# Refining a minibinder against the protease Prp

The target is Prp, a ribosomal processing cysteine protease from Lachnospiraceae.

Target sequence: MTKIIFYQKSTGQNEKRIAAFSFDGHAGYADSGDDIVCAALSVLVINTLNSIEAFTEDVPEIYSDEETGSIRAEFPMNYGRDTDLLIRSLILGVKQISERDDYRSYVELIFEEV

The site centers on a target helix carrying D35, A39, V43 and N47. It is flanked by an acidic loop at E66 and E67 and by a mostly helical stretch from R81 to Y103. The binder has 66 residues, forming two helices joined by a loop.

Starting binder: SDEDDIELIREQNERAQDLLDEFAEEAEERGGEDYAFTPREMMELAREEAEEFLELLRERRRRRRR

Structure prediction before any mutation:
């Protein structure tokens, strides 16, 4: 089971932003379907973080562990419009993968308030 | 522009679907149905694919900024 948690924070005026996310791949053995989904989601996560660094003024704090395949990122709450769009694109991509019949059971997408 | 940003989002999401097929093909080449990627292998594959996607995004933004 590949798990990704997005930590939401209120910015006032009924608006919320993503303060951080935690991507937890596999800490060991995975079945064939789990590994494929985990790899594809890892590409989306890494590409999103690379794009934020390449194309925006915002600098996320990134933590990764190749032995577990985990990635965590923390975002400045004053992040701009382009970063907001890239984060929303990541969420959409995860949702679309999680909705495929052949991969739905391998993905857990979670939103938590902080 | 907003239209260019929306197109970029659409392409990123389409890439995600292609990645599922590409990684399934890679697993088949390495050992077929019983093969499972280790965490290290997943990260290596993910970094390689992310670099290719970043190059595509950079080229598209360069063309828009002429």
């Amino acid at each position: 089971m590949t798990k990704i948690i997005f930590y939401q924070k209120s910015t006032g005026q009924n608006e919320k932003r993503i303060a951080a996310f935690s991507f937890d791949g596999h800490a060991g053995y995975a079945d064939s379907g789990d590994d494929i989904v985990c790899a594809a989601l890892s590409v989306l996560v890494i590409n999103t973080l690379n794009s934020i660094e390449a194309f925006t003024e915002d600098v996320p704090e990134i933590y990764s562990d190749e032995e577990t395949g985990s990635i965590r990122a923390e975002f400045p709450m004053n992040y701009g419009r382009d970063t907001d769009l890239l984060i929303r694109s990541l969420i959409l991509g995860v949702k679309q993968i999680s909705e495929r019949d052949d991969y739905r059971s391998y993905v857990e997408l979670i939103f938590e308030e902080v | 522009s907003d239209e260019d940003d929306i197109e970029l989002i659409r392409e990123q999401n389409e890439r995600a679907q292609d990645l599922l097929d590409e990684f399934a093909e890679e697993a088949e080449e390495r050992g077929g149905e019983d093969y499972a990627f280790t965490p290290r292998e997943m990260m290596e594959l993910a970094r390689e694919e992310a670099e290719e996607f970043l190059e595509l995004l950079r080229e598209r933004r360069r063309r828009r900024r002429r």

All structures here are computed, and every outcome reflects a model's assessment of the interface rather than a measurement. Each step makes one or two swaps in the running best binder, initially the starting design.

## Step 1: N13M and F53A

Together, N13M and F53A rank worse and are dropped. Binder N13, in helix 1, only grazes target S89, L92, G93 and Q96, while F53, in helix 2, rests against target N47. Alanine may leave a gap there, but the variant cannot be placed reliably, and either swap could be responsible.

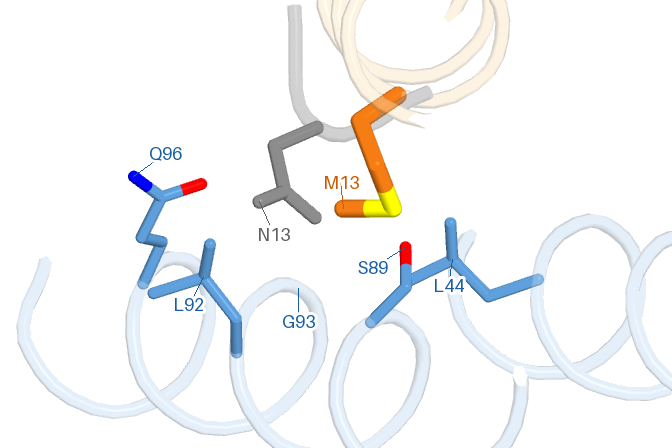
N13M is shown near target L44, S89, L92, G93 and Q96, with the old side chain gray, the new one orange and target residues blue. These views use one predicted model apiece and draw its polar contacts as dashes; a bond that most other predictions lack is treated as absent in the text.

## Step 2: A36V and M42R

A36V with M42R is predicted to stabilize the complex, and both are kept. In the binder loop, valine turns alanine's glancing contacts into packing against target A30, D31, S32 and D35. In helix 2, R42 retains methionine's contacts with target D35, C38 and A39 and adds a hydrogen bond to the G25 backbone. Arginine plausibly suits this spot because its long stem packs while its tip donates hydrogen bonds, though the two swaps' contributions cannot be separated.

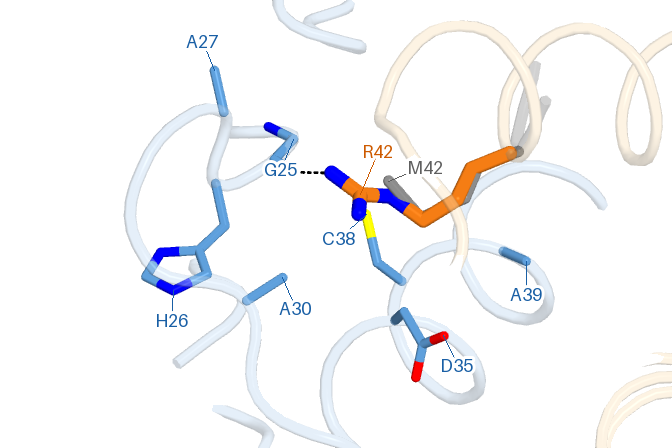
M42R is shown among target G25, H26, D35, C38 and A39.

## Step 3: F37R

F37R is predicted to strengthen binding and joins the running best. Either residue at this loop position lies against target D35 and hydrogen-bonds to it through the binder backbone, but arginine adds a salt bridge. Binder R42 also gains a salt bridge to D35, and binder E33 a backbone hydrogen bond with target S32. These polar gains apparently outweigh some lost packing at binder F23 and V36.

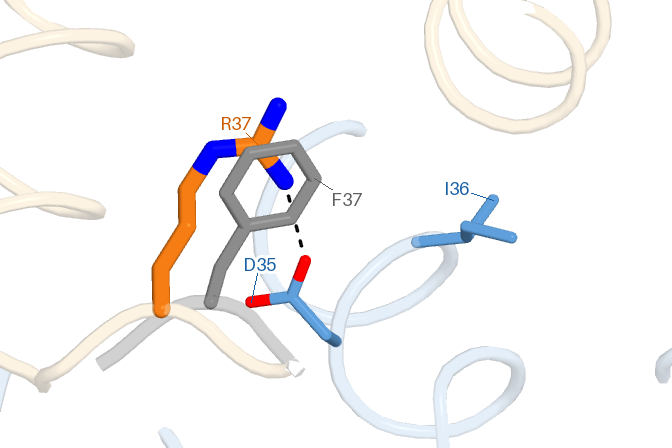
F37R is shown beside target D35 and I36.

## Step 4: R42Y

R42Y ranks far worse, so arginine stays. In the running best, R42 pairs with target D35, sits against C38 and A39, and hydrogen-bonds to the target backbone, here at H26. The tyrosine variant has no dependable modelled position. A rigid, neutral ring probably cannot replace arginine's flexible reach and charge.

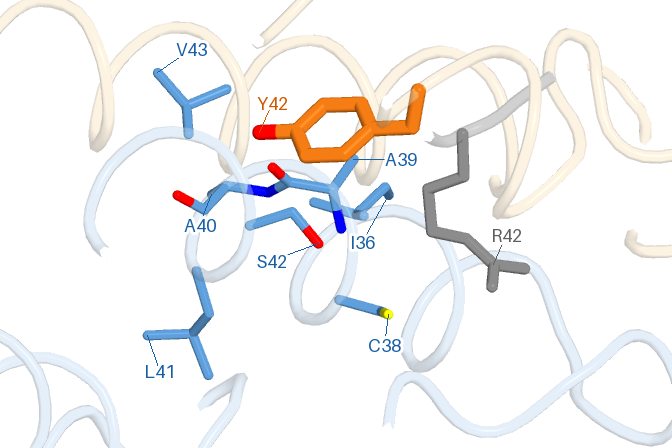
R42Y is overlaid on the earlier pose, near target C38, A39 and S42.

## Step 5: R15L

R15L leaves the ranking essentially unchanged and is not kept. R15, in helix 1, has no consistent target partner, and leucine merely brushes target V43 and N47. Elsewhere, binder F23 regains contact with target V43, while binder D21 loses a salt bridge to target R100. Position 15 seems peripheral.

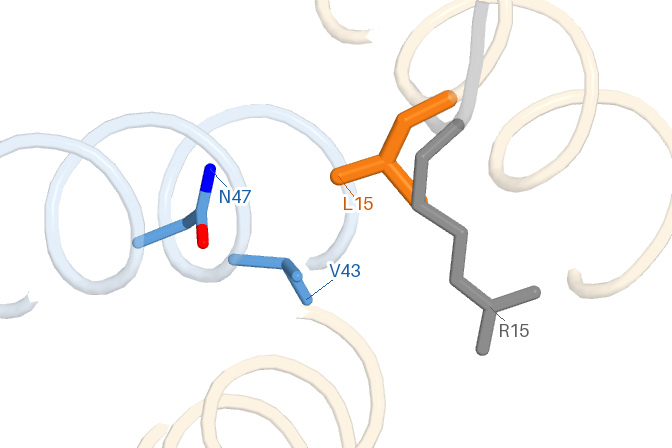
R15L is shown near target V43 and N47.

## Step 6: A46M

A46M is computed to be highly unfavorable and is discarded. The methyl group of A46, in helix 2, fits directly against target S42 and V43. The prediction cannot settle on a placement for the variant, but the likely explanation is that methionine needs more room than these helices leave.

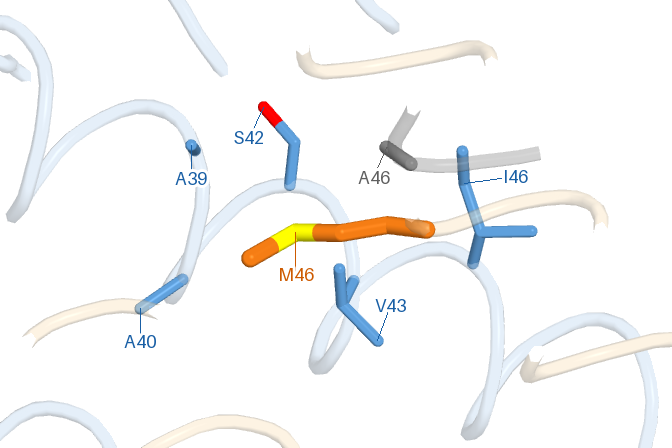
A46M is overlaid on the earlier pose, near target S42, V43 and I46.

## Step 7: R37A and R42H

Combining R37A and R42H is predicted to weaken binding greatly, and neither is kept. Both arginines form salt bridges with target D35, whereas alanine is uncharged and histidine is shorter and mostly neutral. Lost charge pairing is a reasonable inference, although the variant's geometry is too uncertain to confirm it.

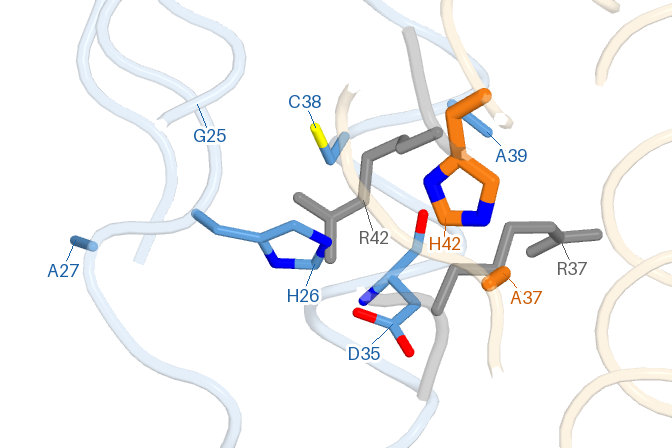
R37A and R42H are shown with target G25, H26, D35, C38 and A39.

## Step 8: L19F and L20R

The helix 1 swaps L19F and L20R rank far worse and are rejected. F19 keeps leucine's contact with target V43 and adds A39. Binder L20 nestles among target I36, V37, A40, I97, R100 and Y103, a largely nonpolar patch. Arginine packs against only I36, A40 and Y103, and brings its positive charge near target R100. Repulsion and poorer packing are plausible causes, though F19 may contribute.

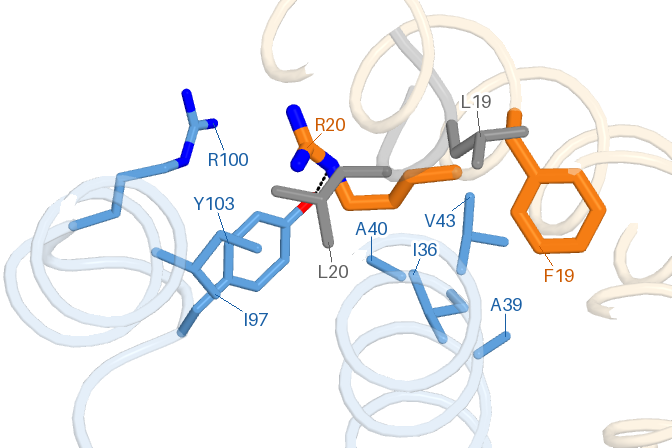
L19F and L20R are shown with target I36, A40, V43, R100 and Y103.

## Step 9: L57F

L57F is computed to be about neutral, so leucine remains. Both side chains lean on target F55 from helix 2, and the aromatic ring finds no additional partner. Binder R42 gains a hydrogen bond to the target G25 backbone without evident benefit.

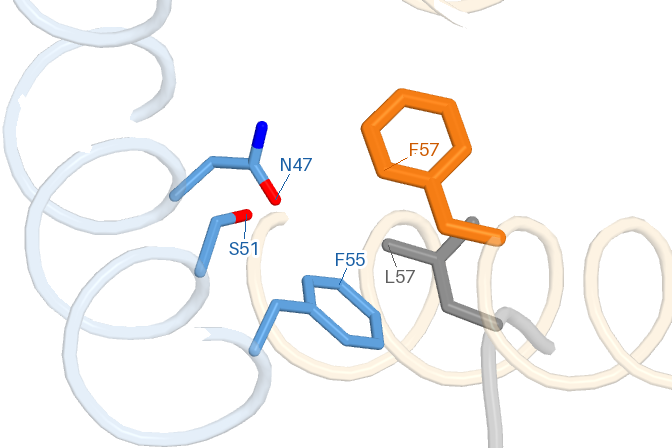
L57F is shown near target N47, S51 and F55.

## Step 10: L20P and F53L

L20P with F53L ranks better and becomes the running best. L53 preserves the contact with target N47. P20 still meets target A40, I97 and Y103 but gives up I36, V37 and R100. Nearby, binder Q17 rearranges, gaining contact with target Q96 and a hydrogen bond to the G93 backbone. Proline usually strains a helix and here covers less surface, so the contacts do not readily explain the gain.

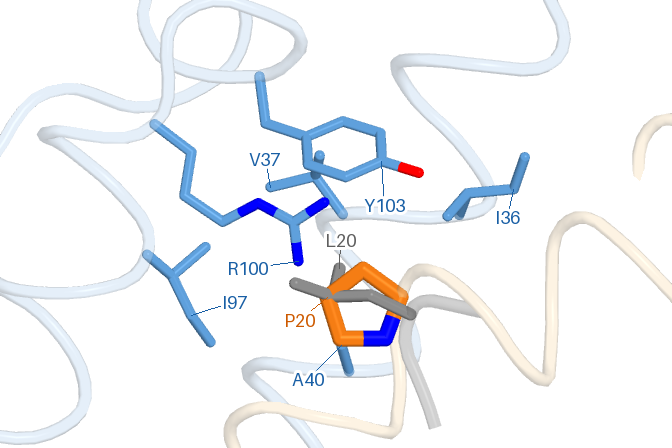
L20P is shown among target I36, V37, A40, I97, R100 and Y103.

## Step 11: E33F and E49W

E33F and E49W together are predicted to destabilize the complex severely and are dropped. In the loop, F33 presses on target S32, which glutamate only skims. In helix 2, W49 meets target V43 just as glutamate does. These contacts leave the result unexplained, although trading two charges for bulky rings may expose nonpolar surface to water.

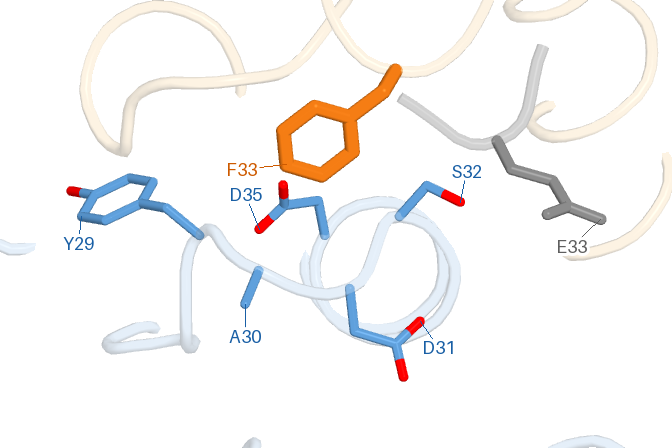
E33F is shown near target Y29, D31 and S32, with the old binder overlaid on the new pose.

## Step 12: Q17K and R37F

The pair Q17K and R37F is computed to be unfavorable, leaving the running best unchanged. K17 keeps a backbone hydrogen bond to target R100 but loses glutamine's contacts with G93 and Q96. F37 still lies against target D35, yet the salt bridges from binder positions 37 and 42 both vanish. This fits step 3, although lysine may share the blame.

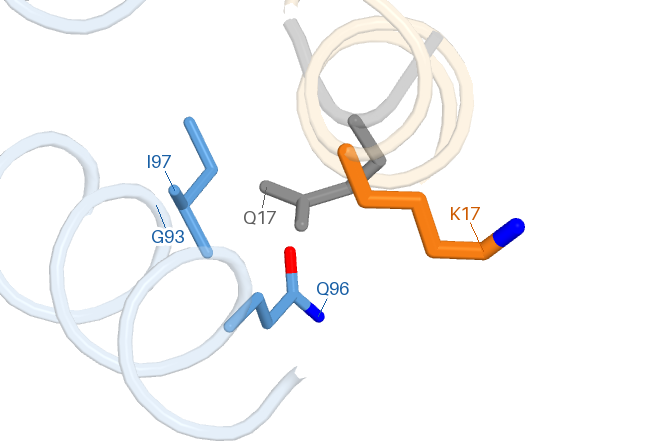
Q17K is shown beside target G93, Q96 and I97.

## Step 13: D5A and R47L

D5A with R47L ranks far worse and is set aside. Binder D5, in helix 1, sits near the similarly charged target D82, while R47, in helix 2, forms a salt bridge with target E66. Losing that bridge may cost more than relieving the repulsion gains, but neither swap is tested alone and the variant's placement is unreliable.

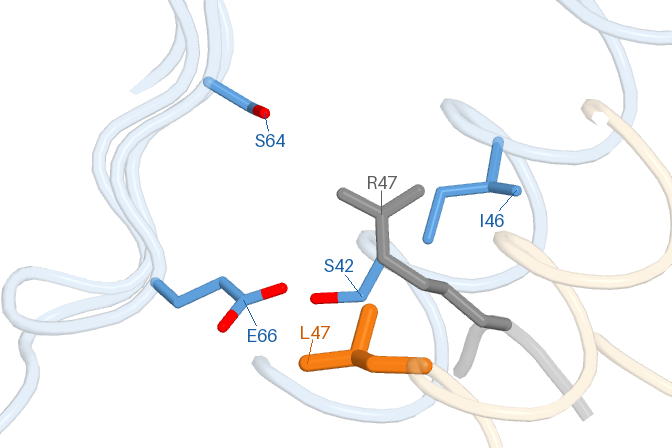
R47L is shown with target S42, I46, S64 and E66.

## Step 14: V36A and R37F

V36A and R37F, which restore the starting loop, are predicted to weaken binding and are not kept. Valine's packing against target D31 and D35 gives way to faint contacts with A30 and D35. As in step 12, both salt bridges to target D35 disappear, suggesting that binder R37 also helps position R42.

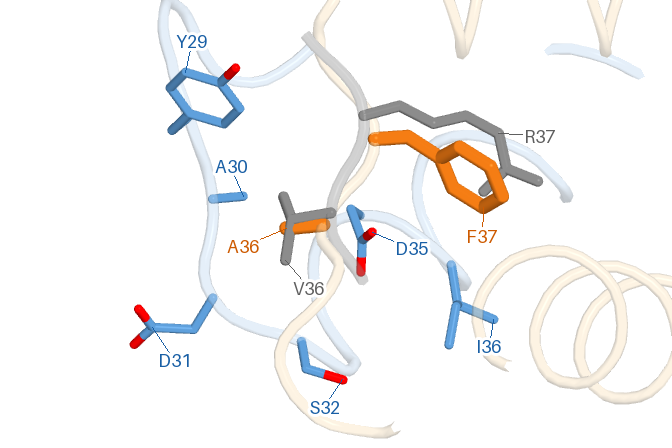
V36A and R37F are shown near target A30, D31, S32 and D35.

## Step 15: P39W and R47Y

P39W with R47Y is computed to be strongly unfavorable, and both are discarded. P39, at the start of helix 2, rests on target T68, and binder R47 pairs with target E66. No trustworthy arrangement emerges for the variant. Tryptophan may crowd the target loop, and tyrosine, like leucine in step 13, cannot supply the charge.

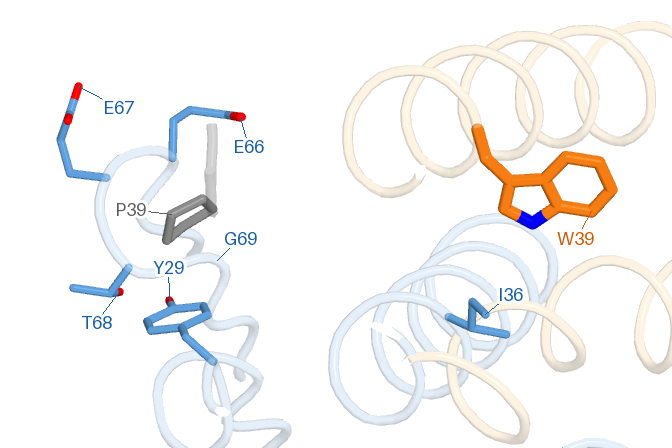
P39W is overlaid on the earlier pose, near target Y29, E67 and T68.

## Step 16: Q12V and P20L

Q12V with P20L is predicted to stabilize the complex, and both are kept. In helix 1, Q12 lightly contacts target N47 and S51, and valine is similarly marginal against L44 and N47. L20 recovers target I36, V37 and R100. Binder D5 and I9 gain packing against target L85 and S89, respectively, while binder Q17 trades target G93 and Q96 for a hydrogen bond to R100. Refilling the nonpolar patch probably helps, but valine's share is unknown.

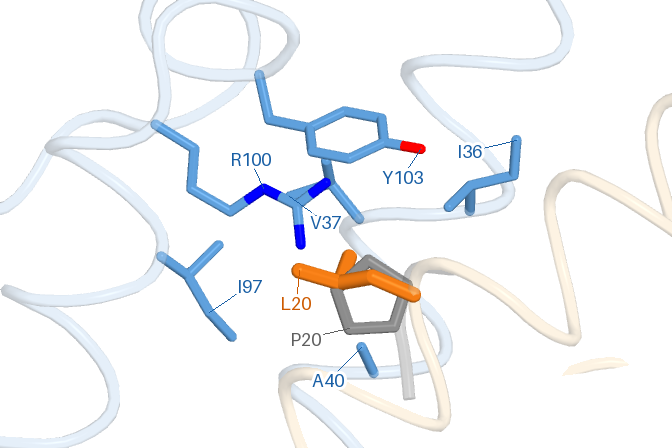
P20L is shown among target I36, V37, A40, I97, R100 and Y103.

## The resulting design

The overall best design comes from step 16. It carries Q12V, A36V, F37R, M42R and F53L, ranks far better than the start, and has a confidently predicted interface.

Final binder: SDEDDIELIREVNERAQDLLDEFAEEAEERGGEDYVRTPRERMELAREEAEELLELLRERRRRRRR

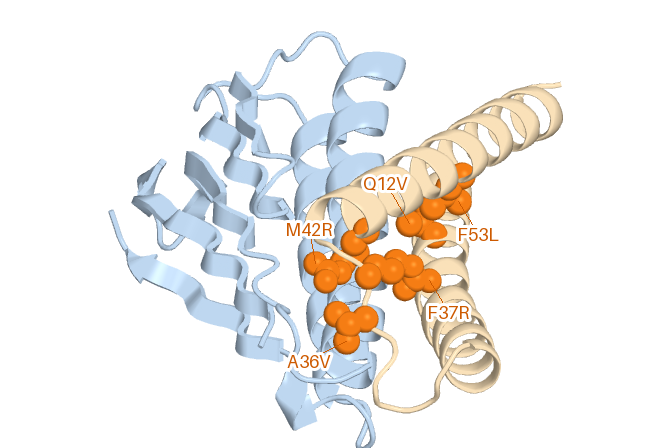
The whole final complex shows the target in pale blue and the binder in pale orange, with side chains that differ from the start as orange spheres.

## What this target wants from a binder

The predictions favor positive charge facing the target's acidic residues. Arginines at binder positions 37 and 42, both paired with target D35, have the clearest support because single swaps test each. Keeping binder R47 opposite target E66 also appears favorable, on the evidence of paired swaps.

For packing, the predictions favor a small side chain at binder position 46, against target S42 and V43. Paired swaps point more tentatively to leucine at binder positions 20 and 53, valine at 36 and proline at 39. The swaps tried at 15 and 57 make little difference.

The predictions argue against removing the arginines at 37 and 42 or enlarging position 46. With less certainty, they also disfavor positive charge at binder position 20, beside target R100, and adding aromatic bulk at binder positions 33 and 49 together.